The target was a eukaryotic 13 kDa ribonucleoprotein-associated protein: MSAPNPKAFPLADANLTNQILDLVQQAGQYKQLKKGANEATKTLNRGIAEFIVLTADTEPIEILLHLPLLCEDKNVPYVFVPSKTALGRACDVTRPVIACSVTTNEARELQSQIETIKRKIETLLI

The starting binder was an antibody Fv: VH: QVQLVQSGAEVKKPGSSVKVSCKASGGSFIYDHISWVRQAPGQGLEYLGWIVPEFDIKKYNEKFKGRVTITADKSTSTAYMELSSLRSEDTAVYYCARVKRRKKRRYVDIYWGQGTMVTVSS VL: DVVMTQSPLSLPVTLGQPASISCRSSQSILYLFGKPYFYWFQQRPGQSPRRLIYKISTRASGVPDRFSGSGSGTDFTLKISRVEAEDVGVYYCMQLLQGAMTFGQGTKLEIK

Folding the sequences together gives this model.
Amino acid sequence: MSAPNPKAFPLADANLTNQILDLVQQAGQYKQLKKGANEATKTLNRGIAEFIVLTADTEPIEILLHLPLLCEDKNVPYVFVPSKTALGRACDVTRPVIACSVTTNEARELQSQIETIKRKIETLLI
Amino acid sequence: QVQLVQSGAEVKKPGSSVKVSCKASGGSFIYDHISWVRQAPGQGLEYLGWIVPEFDIKKYNEKFKGRVTITADKSTSTAYMELSSLRSEDTAVYYCARVKRRKKRRYVDIYWGQGTMVTVSS
Amino acid sequence: DVVMTQSPLSLPVTLGQPASISCRSSQSILYLFGKPYFYWFQQRPGQSPRRLIYKISTRASGVPDRFSGSGSGTDFTLKISRVEAEDVGVYYCMQLLQGAMTFGQGTKLEIK
């Protein structure tokens, strides 16, 4: 694997990536997941996004870069993981997924895990 | 205000190790970076690494990977930096710095400890 | 790998006169959303570094208004409009990226 794209900031390390992908999979099971860059944008505009996951191997990466700006504006954590193929698998689809949104849920079943991941992502956003 | 209090000066022999402590008070230790920076006599500042104690998330300057170990004890609000296989060129003041994220603006306040002089001599 | 280069490394100045320190980054430090993780520190003799300027141009609390910062991209400047005796020390620029600090070499300001 070549050096990571410097525009893919912040990039999760391997351990955090695994935790994020596991939570994404669970979010899908609880209907707290929106897949794709357009759906992620909608969740940010609607104020239901908890955090946004993007992929560092998206080419051209510029198709994702409105999402960091929108996240900064909405004060929503965001993070890049290395592989759109791995994110696709975590989203339970057979194609790559370049971005996704973990959303709020009134049942709050995943809330403790979501808060932990949000705080970890926030340590990277410096 | 947030204060960082470091352990006292140390004199060490080449080949040994040193462990410097950094106790944070006056605020939450939980989500801040505790960074380590050193300054050899008459020289500039050199970054060593950081830890986020709550999550044990850490990163090292590649130059020091393998010789530096950064740890923390959340129960005592104390971070540690250990440098092994000491050489005379490791003689420096070692600083810890608390890097506190501001909620809305994604910038940081940086608070420095008082420094710990480590002298490596035969 | 980012390198921060300060100029001058030694700056003798007459009391009451202006001083200017430049810092050049080997790569642009502005990322896609304009986050300016660029800082100036002052280190007085025998003391720990003190945050002087953050976000390129914002003075830290307690820093006199004679200090100002400017710049963008790769070129940054710290100015002191009227140097006072208390300003003696070493000035460092610094970039912060994922907690990793990259410092310039330092500029030693002295009263001549």

The site centred on the target's last helix and its hydrophobic tail, L125 and I126. The heavy chain lay along target R119 to I126. The light chain hydrogen-bonded to the tail's backbone and reached two neighbouring parts of the target, the loop bearing K7 and F9 and the helix bearing P68 and L69.

Numbering is sequential along each chain and follows no antibody scheme. All structures and binding outcomes here were computed, not measured.

## Variant 1: three loops at once

Heavy R101Y, light F33M and light L97V together left predicted affinity about the same. In CDR-H3, the tyrosine kept the arginine's contact with target I126 but lost its salt bridge to E122. Light M33 lay against target F9 instead of P68 and L69, while the shorter light V97 left F9 and only grazed I126. Gains and losses may have cancelled, and the starting design was kept.

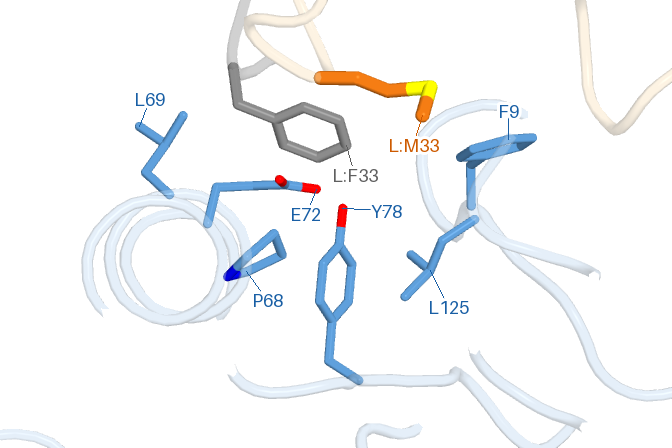
Light F33M near target F9, P68 and L69, with the old side chain gray, the new one orange and target residues blue. Only one of the repeated predictions is pictured each time, with dashes for its possible hydrogen bonds; the text goes by what most predictions agree on, which may be fewer bonds.

## Variant 2: arginine in CDR-L1

Light G34R was predicted to be harmless, with no gain to carry forward. The glycine had no steady contact, and the arginine rested against target F9 without finding an acidic partner.

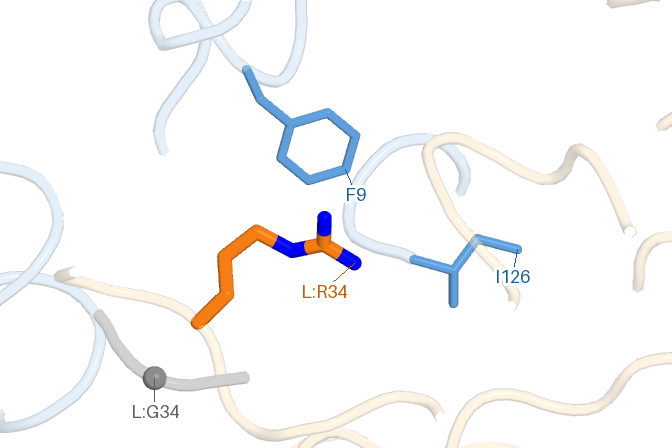
Light G34R with target F9 and I126.

## Variant 3: the CDR-H2 surface

With heavy V52Q, F55Q and I57L, predicted affinity was lower. Heavy Q52 still met target T123, but heavy Q55 touched only target K120, where the phenylalanine had spanned R119, K120 and T123. Heavy L57 left target K120 and barely reached T123. This helix face probably prefers nonpolar cover over the carbon-rich parts of its side chains, though no single substitution could be blamed.

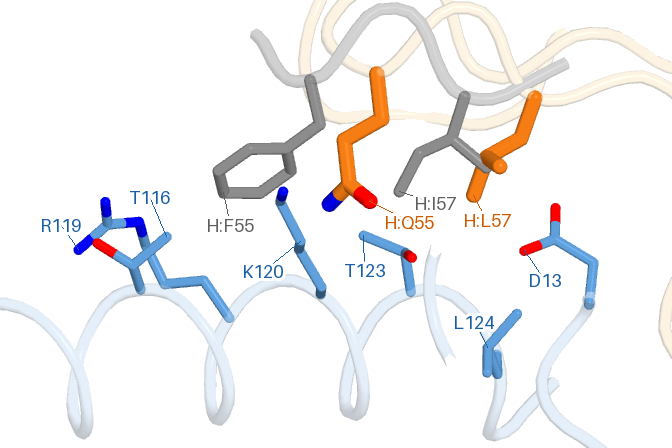
Heavy F55Q and I57L beside target R119, K120, T123 and L124.

## Variant 4: an isomer in CDR-L1

Light I29L made no appreciable difference to predicted affinity and was not kept. Neither side chain made lasting contact with the target.

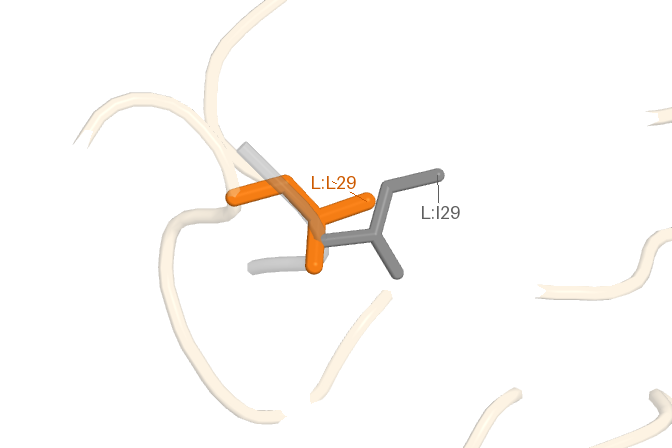
Light I29L, with no target residue near enough to draw.

## Variant 5: a histidine and three basic residues

Heavy H33T, K103L and R106V with light K35I were expected to reduce affinity greatly. Heavy H33, in CDR-H1, had hydrogen-bonded to the backbone of target T123 and nestled against T123 and I126. Heavy K103 and R106 had only brushed target N75 and E72, respectively, and light K35 had no steady partner. The histidine was therefore the likeliest costly loss, but the variant could not be placed reliably on the target, so its contacts were unknown.

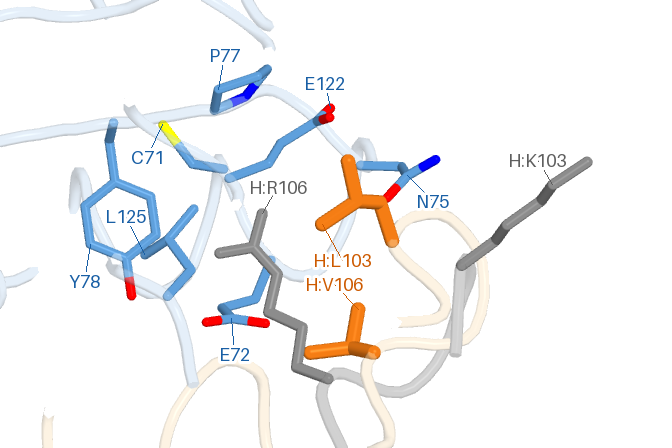
Heavy R106V and K103L, laid onto the earlier design's pose, near target E72, N75 and P77.

## Variant 6: lysine in CDR-L3

Light Q98K was predicted to be neutral. Like the glutamine, the lysine lay against target F9 and made a main-chain hydrogen bond with I126, a bond that needs no particular side chain. Light L32 replaced light L97 against target F9, and heavy I57 and R101 lost their packing with target K120 and I126, respectively. The starting design remained the best design so far.

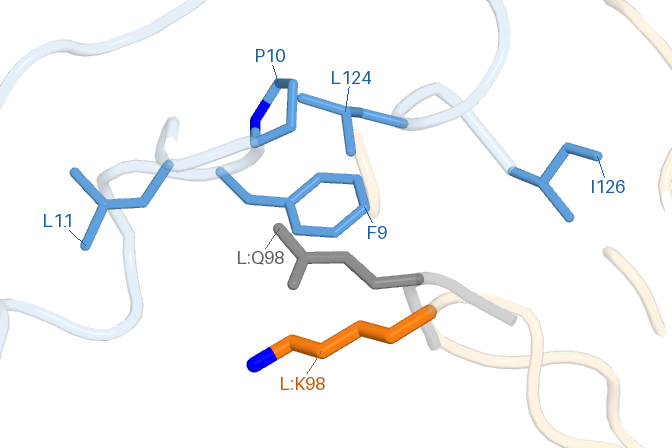
Light Q98K among target F9, P10, L11 and I126.

## Variant 7: across the heavy-chain loops

Predicted affinity was far lower with heavy H33N, F55N, I57G and R106W. The first three removed side chains that had covered target R119, K120, T123 and I126, and the last replaced a glancing contact with target E72. No dependable binding pose emerged. Heavy H33 and R106 had also changed in variant 5, but neither was tested alone.

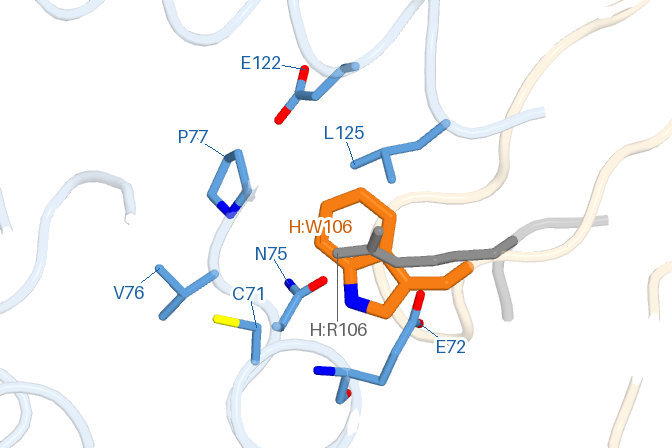
Heavy R106W with target E72, N75, V76 and P77.

## Variant 8: methionine in CDR-H2

Heavy I57M was expected to enhance affinity greatly, and it became the best design so far. The isoleucine had touched target K120; the methionine kept that contact and extended to L124, which heavy W50 now met as well. A longer, unbranched side chain apparently reached a hydrophobic spot that the β-branched one could not.

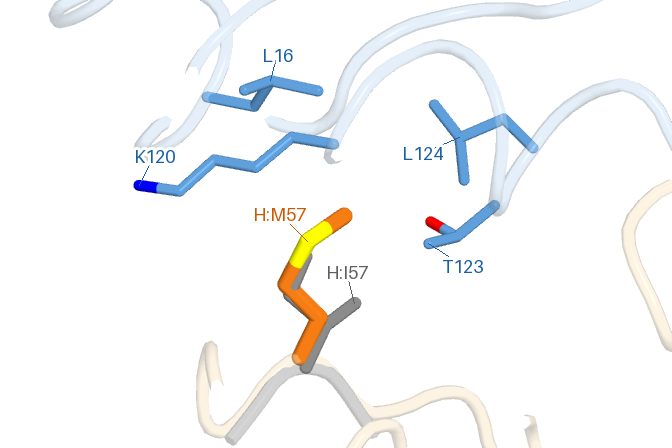
Heavy I57M beside target K120, T123 and L124.

## Variant 9: rearranging positive charges

Added to the heavy M57 design, heavy R101K and R105I with light G34R were predicted to be harmful. Heavy R101 had sat against target I126, whereas the lysine only skimmed L125 and I126. Neither heavy position 105 nor light position 34 held the target before or after. Heavy W50 also lost target L124, and light Q98 lost target P10 and a hydrogen bond to the L11 backbone. The grip around the tail seemed to loosen with nothing to compensate.

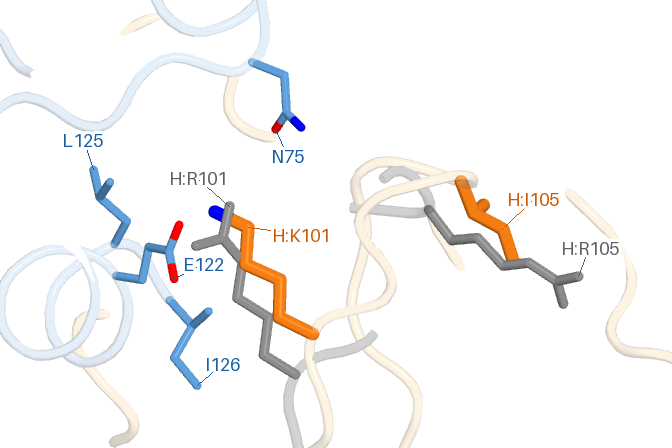
Heavy R101K and R105I with target N75, E122, L125 and I126.

## Variant 10: CDR-H3 and CDR-L1

Heavy R105I and R106G with light Y37R gave higher predicted affinity, and all three were carried forward. Where heavy R105 had no steady partner, the isoleucine settled against target N75, V76, P77 and L125, and its backbone and that of heavy K103 hydrogen-bonded to target N75. Heavy G106 gave up the arginine's bond to the target E72 backbone and only grazed L125.

Light R37 preserved the tyrosine's contacts with the target's L125 backbone and I126, and took over a salt bridge to target E72 from light K35. Light F33 traded target L69 for F9, and heavy M57 slipped off target L124. Since heavy I105 had made no steady contact in variant 9, the flexible glycine next door may have helped it turn toward the target.

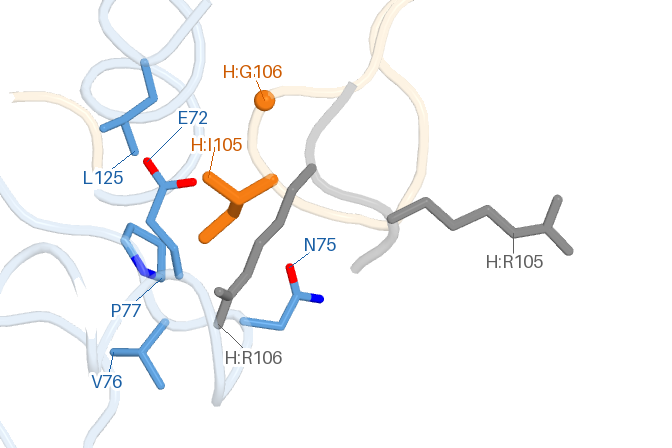
Heavy R105I and R106G, with the old binder laid onto the new pose, near target N75, V76, P77 and L125.

## Variant 11: two positions on each chain

Heavy I30N and Y107D with light G34R and M101W were predicted to be helpful, and this became the best design so far. Light G34 had scarcely reached target L69 and E72. The arginine lay along target E72 and D73, forming a salt bridge with D73 and a hydrogen bond from its backbone to E72. It had found no such partners in variants 2 and 9, so its role seemed to depend on its surroundings.

The other three positions had no steady target contact before or after, but could have contributed indirectly. Heavy F55, M57 and V99 gained contacts with target T123, L124 and I126, respectively, while some packing by heavy I105 and light K35 and R37 was lost.

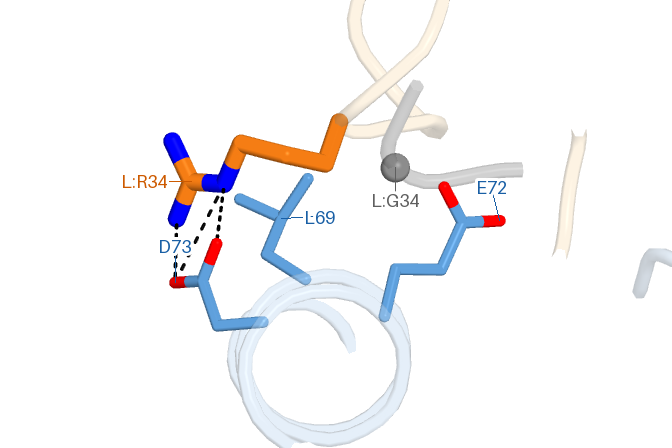
Light G34R beside target L69, E72 and D73.

## Variant 12: a reversion in CDR-H3

Heavy I105R was expected to reduce affinity and was not kept. The arginine retained contacts with target E72, N75 and L125, and even added a salt bridge to E122 and a hydrogen bond to the C71 backbone. However, it lost target V76, and the backbones of light R34 and K35 let go of target E72. This single substitution supported isoleucine here, perhaps because a compact nonpolar group fitted the patch without disturbing CDR-L1.

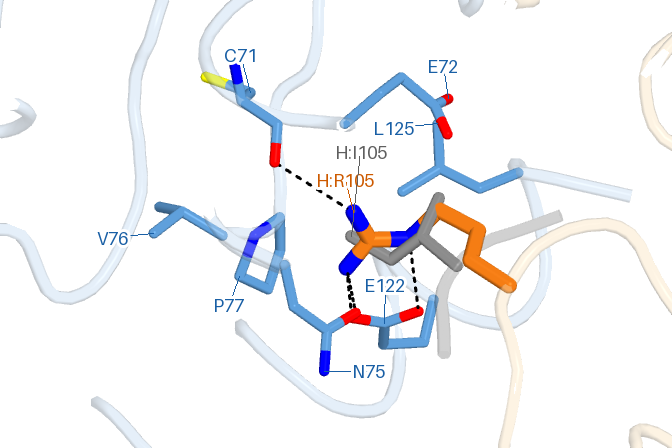
Heavy I105R among target C71, E72, N75, V76, E122 and L125.

## Variant 13: tryptophan in CDR-L1

With light R37W, predicted affinity was lower. The tryptophan kept the hydrogen bond to the target L125 backbone and pressed against F9, L125 and I126, but could not pair with E72 as the arginine had. Light R34 picked up a salt bridge to target E72, yet heavy W50 and M57 lost target L124, and light L32 lost target K7. Either the missing charge or the ring's bulk could have been responsible.

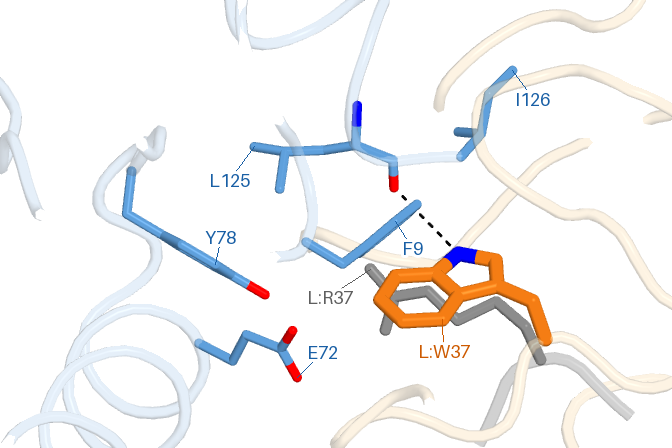
Light R37W with target F9, E72, L125 and I126.

## Variant 14: CDR-H2 and CDR-L1

Heavy V52I with light F33T and R34K was predicted to be harmful. Heavy I52 still touched target T123. Light T33 exchanged aromatic packing against target F9 for a hydrogen bond to E72, and light K34 kept the arginine's polar bonds to target E72 and D73 without its packing. Heavy F55 also lost target T123, and heavy W50 and M57 lost target L124. Poorer packing was a plausible cause, although the substitutions were not separated.

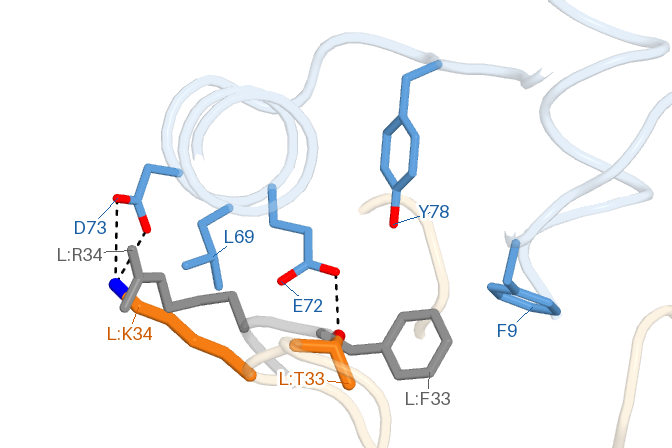
Light R34K and F33T near target F9, E72 and D73.

## The resulting design

Variant 11 was the best overall, with far higher predicted affinity than the start. It carried heavy I30N, I57M, R105I, R106G and Y107D, and light G34R, Y37R and M101W.

Its sequence was: VH: QVQLVQSGAEVKKPGSSVKVSCKASGGSFNYDHISWVRQAPGQGLEYLGWIVPEFDMKKYNEKFKGRVTITADKSTSTAYMELSSLRSEDTAVYYCARVKRRKKIGDVDIYWGQGTMVTVSS VL: DVVMTQSPLSLPVTLGQPASISCRSSQSILYLFRKPRFYWFQQRPGQSPRRLIYKISTRASGVPDRFSGSGSGTDFTLKISRVEAEDVGVYYCMQLLQGAWTFGQGTKLEIK

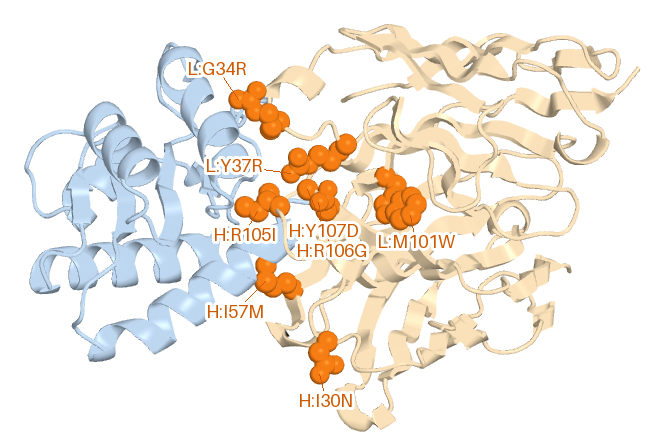
The whole final complex, with the target pale blue, the binder pale orange and side chains that differ from the start as orange spheres.

## What this target wants

The predictions favored a binder that held the target's C-terminal backbone with hydrogen bonds and covered the nearby side chains with nonpolar groups. The bonds came from heavy H33 to target T123, light R37 to target L125, and the main chain of light Q98 and G99 to target I126. The best-supported side chains were a long, flexible methionine at heavy 57, reaching target L124 alongside heavy W50, and a compact isoleucine at heavy 105 against target V76 and L125. Arginines at light 37 and 34 suited the target's acidic E72 and D73. Phenylalanines at heavy 55 and light 33 covered the target's last helix and F9, though evidence for them came only from combined substitutions.

The predictions argued against making the CDR-H2 face small or polar, against arginine at heavy 105 or tryptophan at light 37, and, less directly, against replacing heavy H33. An added hydrogen bond or salt bridge did not ensure higher predicted affinity when neighbouring contacts were lost.